The starting design is a 66-residue minibinder that lays two helices against an Ecp2 effector domain-containing protein from Claviceps.

The target sequence is: MKFTLSTMMCFLALRASVSARAISERITHRVVPTWEVAVDPEQYQDSYEGDTVLVNGTIQQVDAYMEAHYPGWSVKHAKFSTPYWIPPKKTELMKVKSVTCNSPLHQASTRTILGAIDHLRNISEHRGPKWMPGPGTCGMLSCVDEGAIFWCNDSDTLRTKTLEAFSDIVVAAEAILSHCAISGDTLKPMVSGKAILSGDDSFVVGKSSCSA

The starting binder is: SLADMSDEEVEDLHNFYTRFVMYYAHILAAIKGKASEEEVRENEQIYEAWAELLRLVEEELRRRAQ

All structures and outcomes here are predictions from a structural model, plausible but unverified by experiment.

The binder's first helix makes most of the contacts. Its Leu13, Phe16, Phe20 and Tyr23 form a largely nonpolar ridge, flanked by salt bridges from Asp12 and Arg19. From the second helix, Trp50 and Leu53 rest around the target's Ile182. Each step makes one mutation in the parent sequence, the best binder so far.

We begin with tyrosine 23 to glutamate. The tyrosine lies against the target's Pro88, Leu93, Glu174 and Ser178. Our model estimates that this mutation greatly diminishes binding, and it cannot place the binder reliably. Losing the ring while bringing a negative charge near Glu174 is the likely cause.

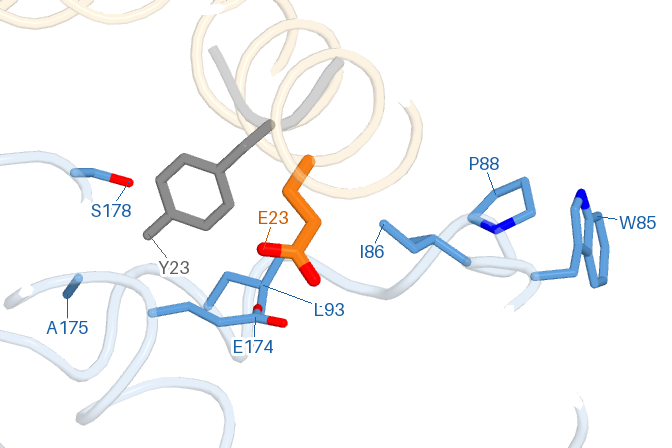
Tyrosine 23 to glutamate, with the old side chain in gray, the new one in orange, and target residues including Pro88, Leu93, Glu174 and Ser178 in blue. Each close-up shows one of several predicted models, with close polar atoms joined by dashes; only those that persist from model to model count as bonds in the text.

Next is phenylalanine 16 to isoleucine, replacing a ring that touches the target's Leu114 and Pro189. Following this mutation, the complex shows improved predicted binding, and the variant becomes the parent sequence. Ile16 keeps Leu114 and exchanges Pro189 for the target's Thr110, suggesting that a compact, branched side chain fits better against that target helix.

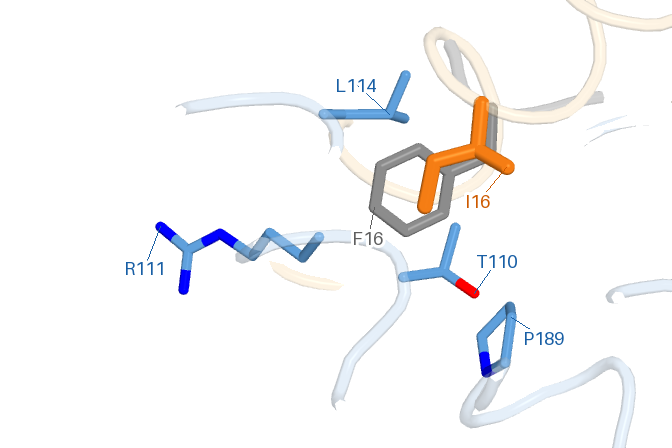
Phenylalanine 16 to isoleucine, beside the target's Thr110, Arg111, Leu114 and Pro189.

One turn along, phenylalanine 20 to tyrosine adds a hydroxyl to a ring lodged among the target's Thr110, Leu177 and Ser178. In summary, the prediction is a large setback. Tyr20 keeps Leu177 and Ser178 but loses Thr110, and the binder's Tyr23 leaves the target's Ala175. There is probably little room here for a hydroxyl, which is also costly to bury without a partner.

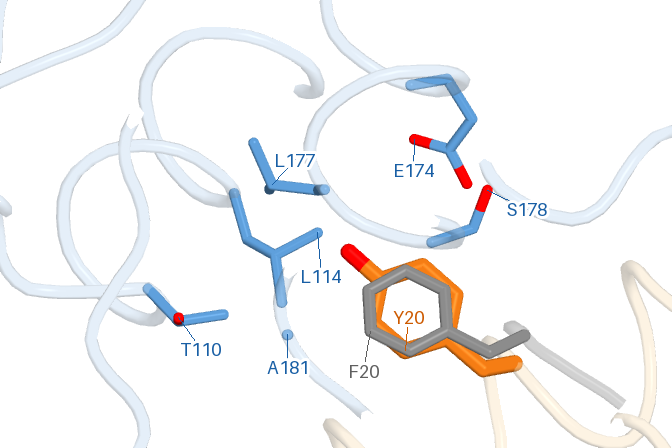
Phenylalanine 20 to tyrosine, among the target's Thr110, Leu177, Ser178 and Ala181.

Methionine 22 to alanine shortens a first-helix side chain that leans on Trp85, in a target loop. Our model estimates that binding is about the same, so the parent sequence stays. Alanine still reaches Trp85, and the rest of the methionine apparently adds little.

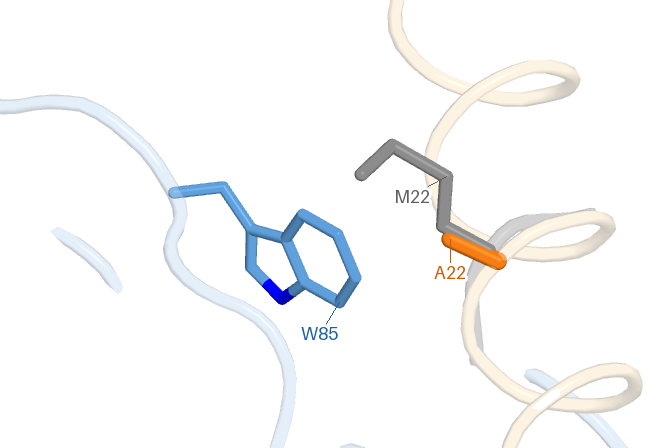
Methionine 22 to alanine, next to the target's Trp85.

Methionine 22 to arginine puts a long, charged side chain at that same contact with the target's Trp85. Following this mutation, the modelled complex shows essentially unchanged binding, and Met22 is retained. Arg22 also lies on Trp85. Elsewhere, the binder's Arg19 gains the target's Leu114, while its Asp12 loses packing against the target's Arg111. Position 22 seems tolerant of both size and charge.

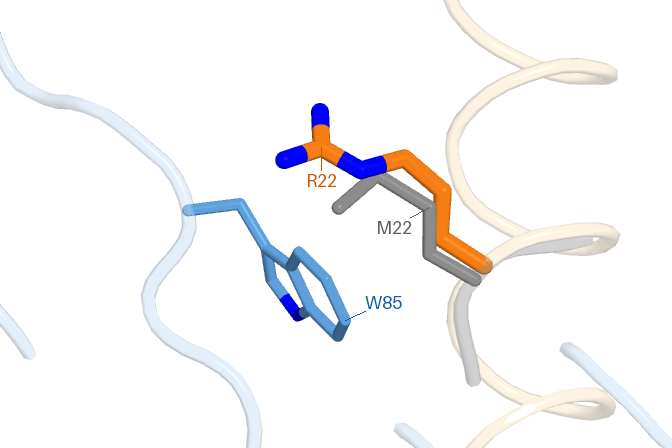
Methionine 22 to arginine, next to the target's Trp85.

Arginine 19 to valine alters a first-helix residue that rests on the target's Trp85 and forms salt bridges with Asp118 and Glu174, though close to the target's positive Arg121. The predicted result is a setback. Valine only grazes the target's Trp85 and Leu114, and the salt bridges are gone. It is probably too short to offer much in their place.

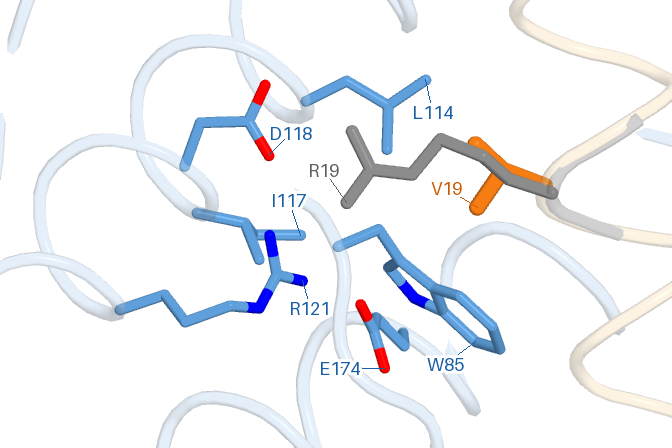
Arginine 19 to valine, facing the target's Trp85, Leu114, Asp118 and Glu174.

On the second helix, leucine 53 to phenylalanine enlarges a residue that touches the target's Thr186. Our model estimates little change in binding, and leucine stays. The ring reaches the target's Ile182 as well as Thr186, and the binder's Tyr17 also settles against Thr186, but these added contacts bring no evident benefit.

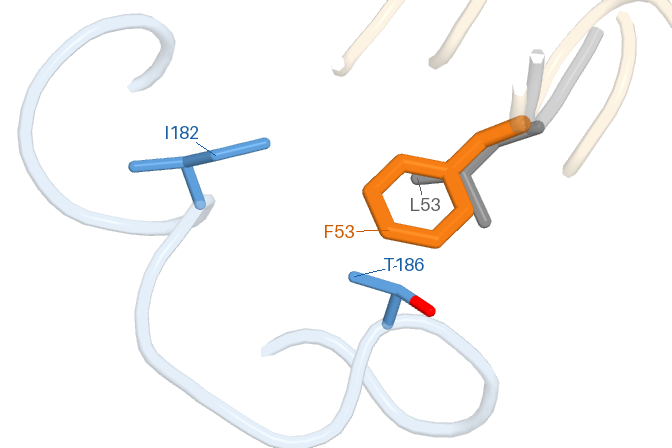
Leucine 53 to phenylalanine, beside the target's Ile182 and Thr186.

Back on the first helix, leucine 13 to tryptophan replaces a side chain nestled against Leu187 and Pro189 in a target loop. Following this mutation, the complex shows impaired predicted binding. Trp13 meets the target's Arg111, Lys188 and Pro189, and the binder shifts. Its Glu9 gains a salt bridge to Lys188, but its Tyr17 loses a hydrogen bond to the target's Thr186 backbone, and its Tyr23 leaves the target's Leu93 and Ala175. The bulky indole seems to lever the helix out of position.

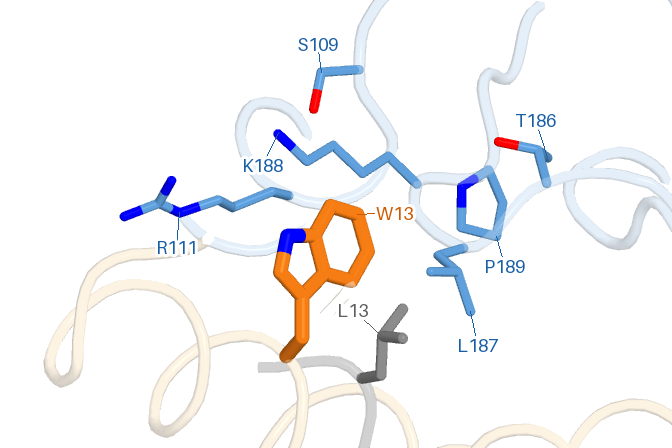
Leucine 13 to tryptophan, near the target's Arg111, Leu187, Lys188 and Pro189.

Isoleucine 16 to leucine moves the branch point of a side chain touching the target's Thr110 and Leu114. In summary, this is a predicted setback. Leu16 keeps Thr110 but trades Leu114 for the target's Pro189, which the original phenylalanine also touched. Since the two isomers are equal in size, shape is the likely difference.

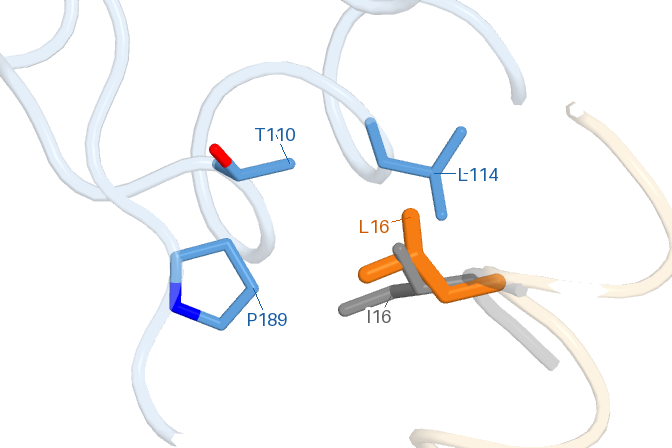
Isoleucine 16 to leucine, among the target's Thr110, Leu114 and Pro189.

Arginine 19 to tyrosine returns to the residue that lies on the target's Trp85 and bridges to Asp118 and Glu174. Our model estimates that binding hardly changes, so arginine remains. Tyr19 lies against the target's Trp85, Leu114 and Glu174. The binder's Tyr24 and His26 gain hydrogen bonds to the target backbone, while its Tyr23 loses some packing. These gains may offset the missing salt bridges, with the ring providing reach that valine lacks.

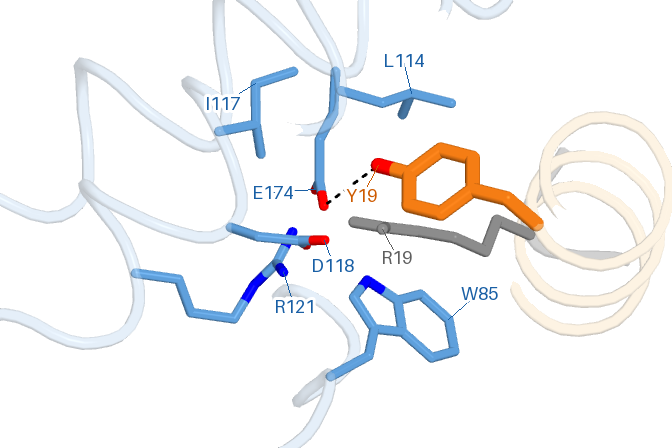
Arginine 19 to tyrosine, facing the target's Trp85, Leu114, Asp118 and Glu174.

Phenylalanine 20 to tryptophan enlarges the ring that meets the target's Thr110, Leu177 and Ser178. Following this mutation, the modelled complex shows impaired binding. Trp20 exchanges Thr110 for the target's Leu114, and the binder's Tyr23 again loses the target's Ala175. Crowding is plausible, although tryptophan costs less than tyrosine, so size cannot be the whole explanation.

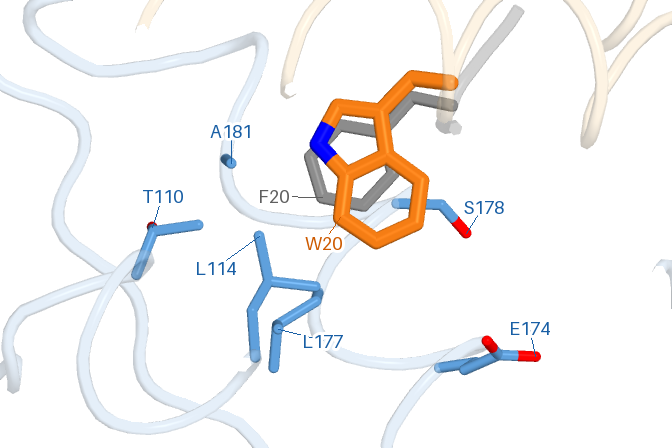
Phenylalanine 20 to tryptophan, among the target's Thr110, Leu114, Leu177 and Ser178.

Arginine 19 to aspartate reverses the charge that pairs with the target's Asp118 and Glu174. The prediction amounts to a large setback, with no dependable placement of the binder. A short acidic side chain would probably repel both carboxylates while offering little surface to the target's Trp85.

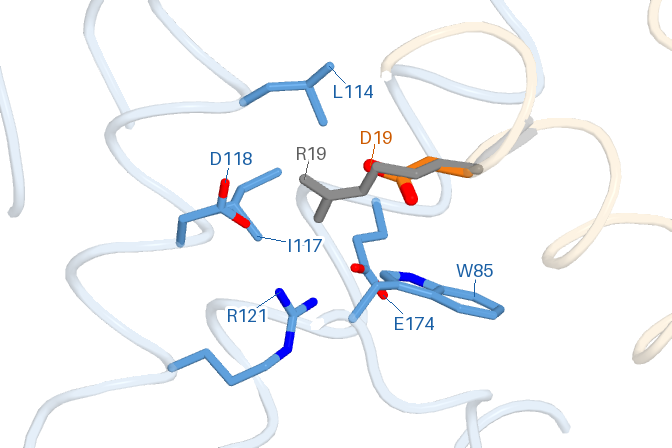
Arginine 19 to aspartate, overlaid on the parent's pose near the target's Trp85, Asp118, Arg121 and Glu174.

Phenylalanine 20 to alanine leaves a methyl group where the ring touches the target's Thr110, Leu177 and Ser178. Our model estimates that this greatly boosts binding, and the variant becomes the parent sequence. Ala20 touches only Ser178, but its neighbors gain: the binder's Ile16, Arg19 and Tyr24 now pack against the target's Arg111, Leu114 and His179, respectively, although Tyr23 loses the target's Pro88. Removing the ring probably lets the helix seat more snugly, consistent with the poor showing of both larger aromatics.

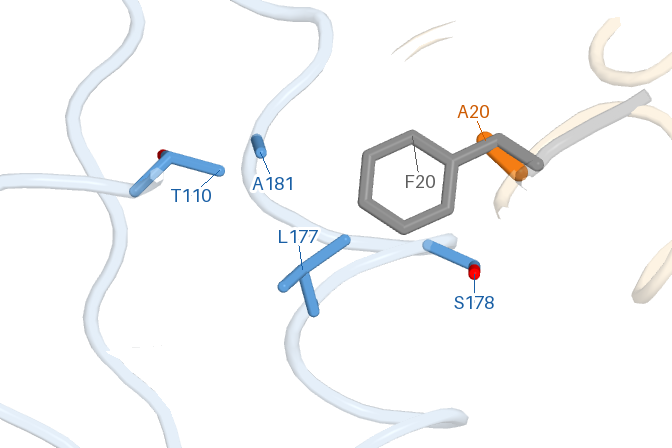
Phenylalanine 20 to alanine, facing the target's Thr110, Leu177, Ser178 and Ala181.

Farther along the first helix, isoleucine 27 to lysine replaces a hydrophobic contact with the target's Leu93. Following this mutation, the complex shows improved predicted binding, and Lys27 joins the parent sequence. The lysine only brushes Leu93 and forms no new salt bridge, so the contacts do not explain the gain.

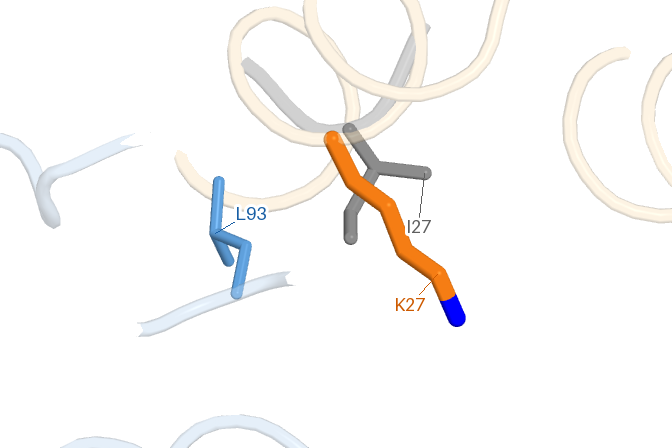
Isoleucine 27 to lysine, beside the target's Leu93.

In the binder's opening loop, methionine 5 to leucine changes a residue resting on the target's Leu187. In summary, the predicted change is neutral, and methionine stays. Leucine makes only glancing contact with Leu187, which suggests that close packing here matters little.

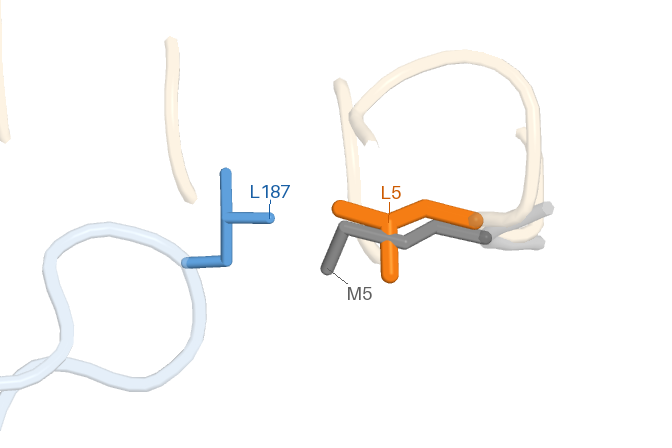
Methionine 5 to leucine, beside the target's Leu187.

Tyrosine 17 to phenylalanine removes the first-helix hydroxyl that hydrogen-bonds to the target's Thr186 backbone. Our model estimates that this sharply diminishes binding. Phe17 lies against the target's Ile182 and the binder shifts, its Trp50 losing the target's Ala181 and its Leu53 losing Ile182. New contacts elsewhere do not compensate. The hydrogen bond likely helps hold both helices in register with the target.

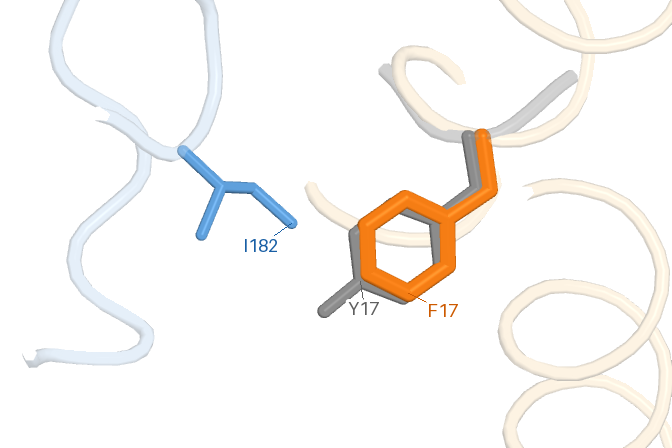
Tyrosine 17 to phenylalanine beside the target's Ile182, with the parent binder overlaid on the variant's pose.

The best design carries Ile16, Ala20 and Lys27, and is predicted to bind far better than the start, in a confidently modelled pose. Its sequence is: SLADMSDEEVEDLHNIYTRAVMYYAHKLAAIKGKASEEEVRENEQIYEAWAELLRLVEEELRRRAQ

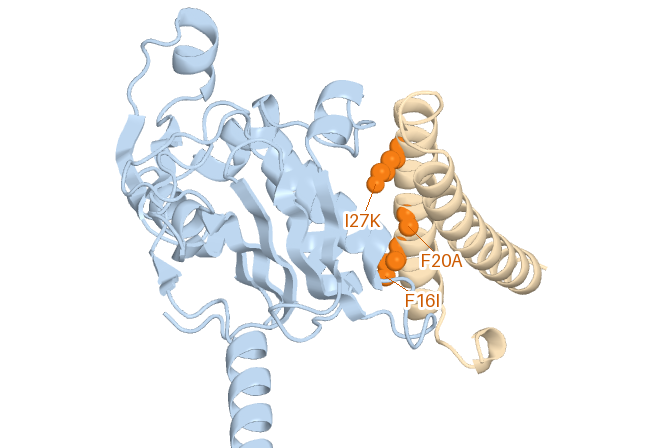
The whole final complex, with the target in pale blue, the binder in pale orange, and the side chains that differ from the start as orange spheres.

For this target, the predictions favor a closely seated first helix. That means a small residue at binder position 20, opposite the target's Ser178, and isoleucine in preference to leucine or phenylalanine at 16, against the target's Thr110. They favor keeping the binder's Tyr17 for its backbone hydrogen bond and Tyr23 for its broad packing. Position 19 needs reach, from either arginine pairing with the target's Asp118 and Glu174 or tyrosine covering the nearby surface. Lysine is preferred to isoleucine at 27 for reasons that remain unclear, while positions 5, 22 and 53 tolerate the substitutions tried. The binder's Asp12, Tyr24 and Trp50 supply further polar contacts, though no step tests them.

The predictions argue against aromatic rings at 20, tryptophan at 13, short side chains at 19, loss of the hydroxyl at 17, and acidic residues at 19 or 23, where they would face the target's Glu174.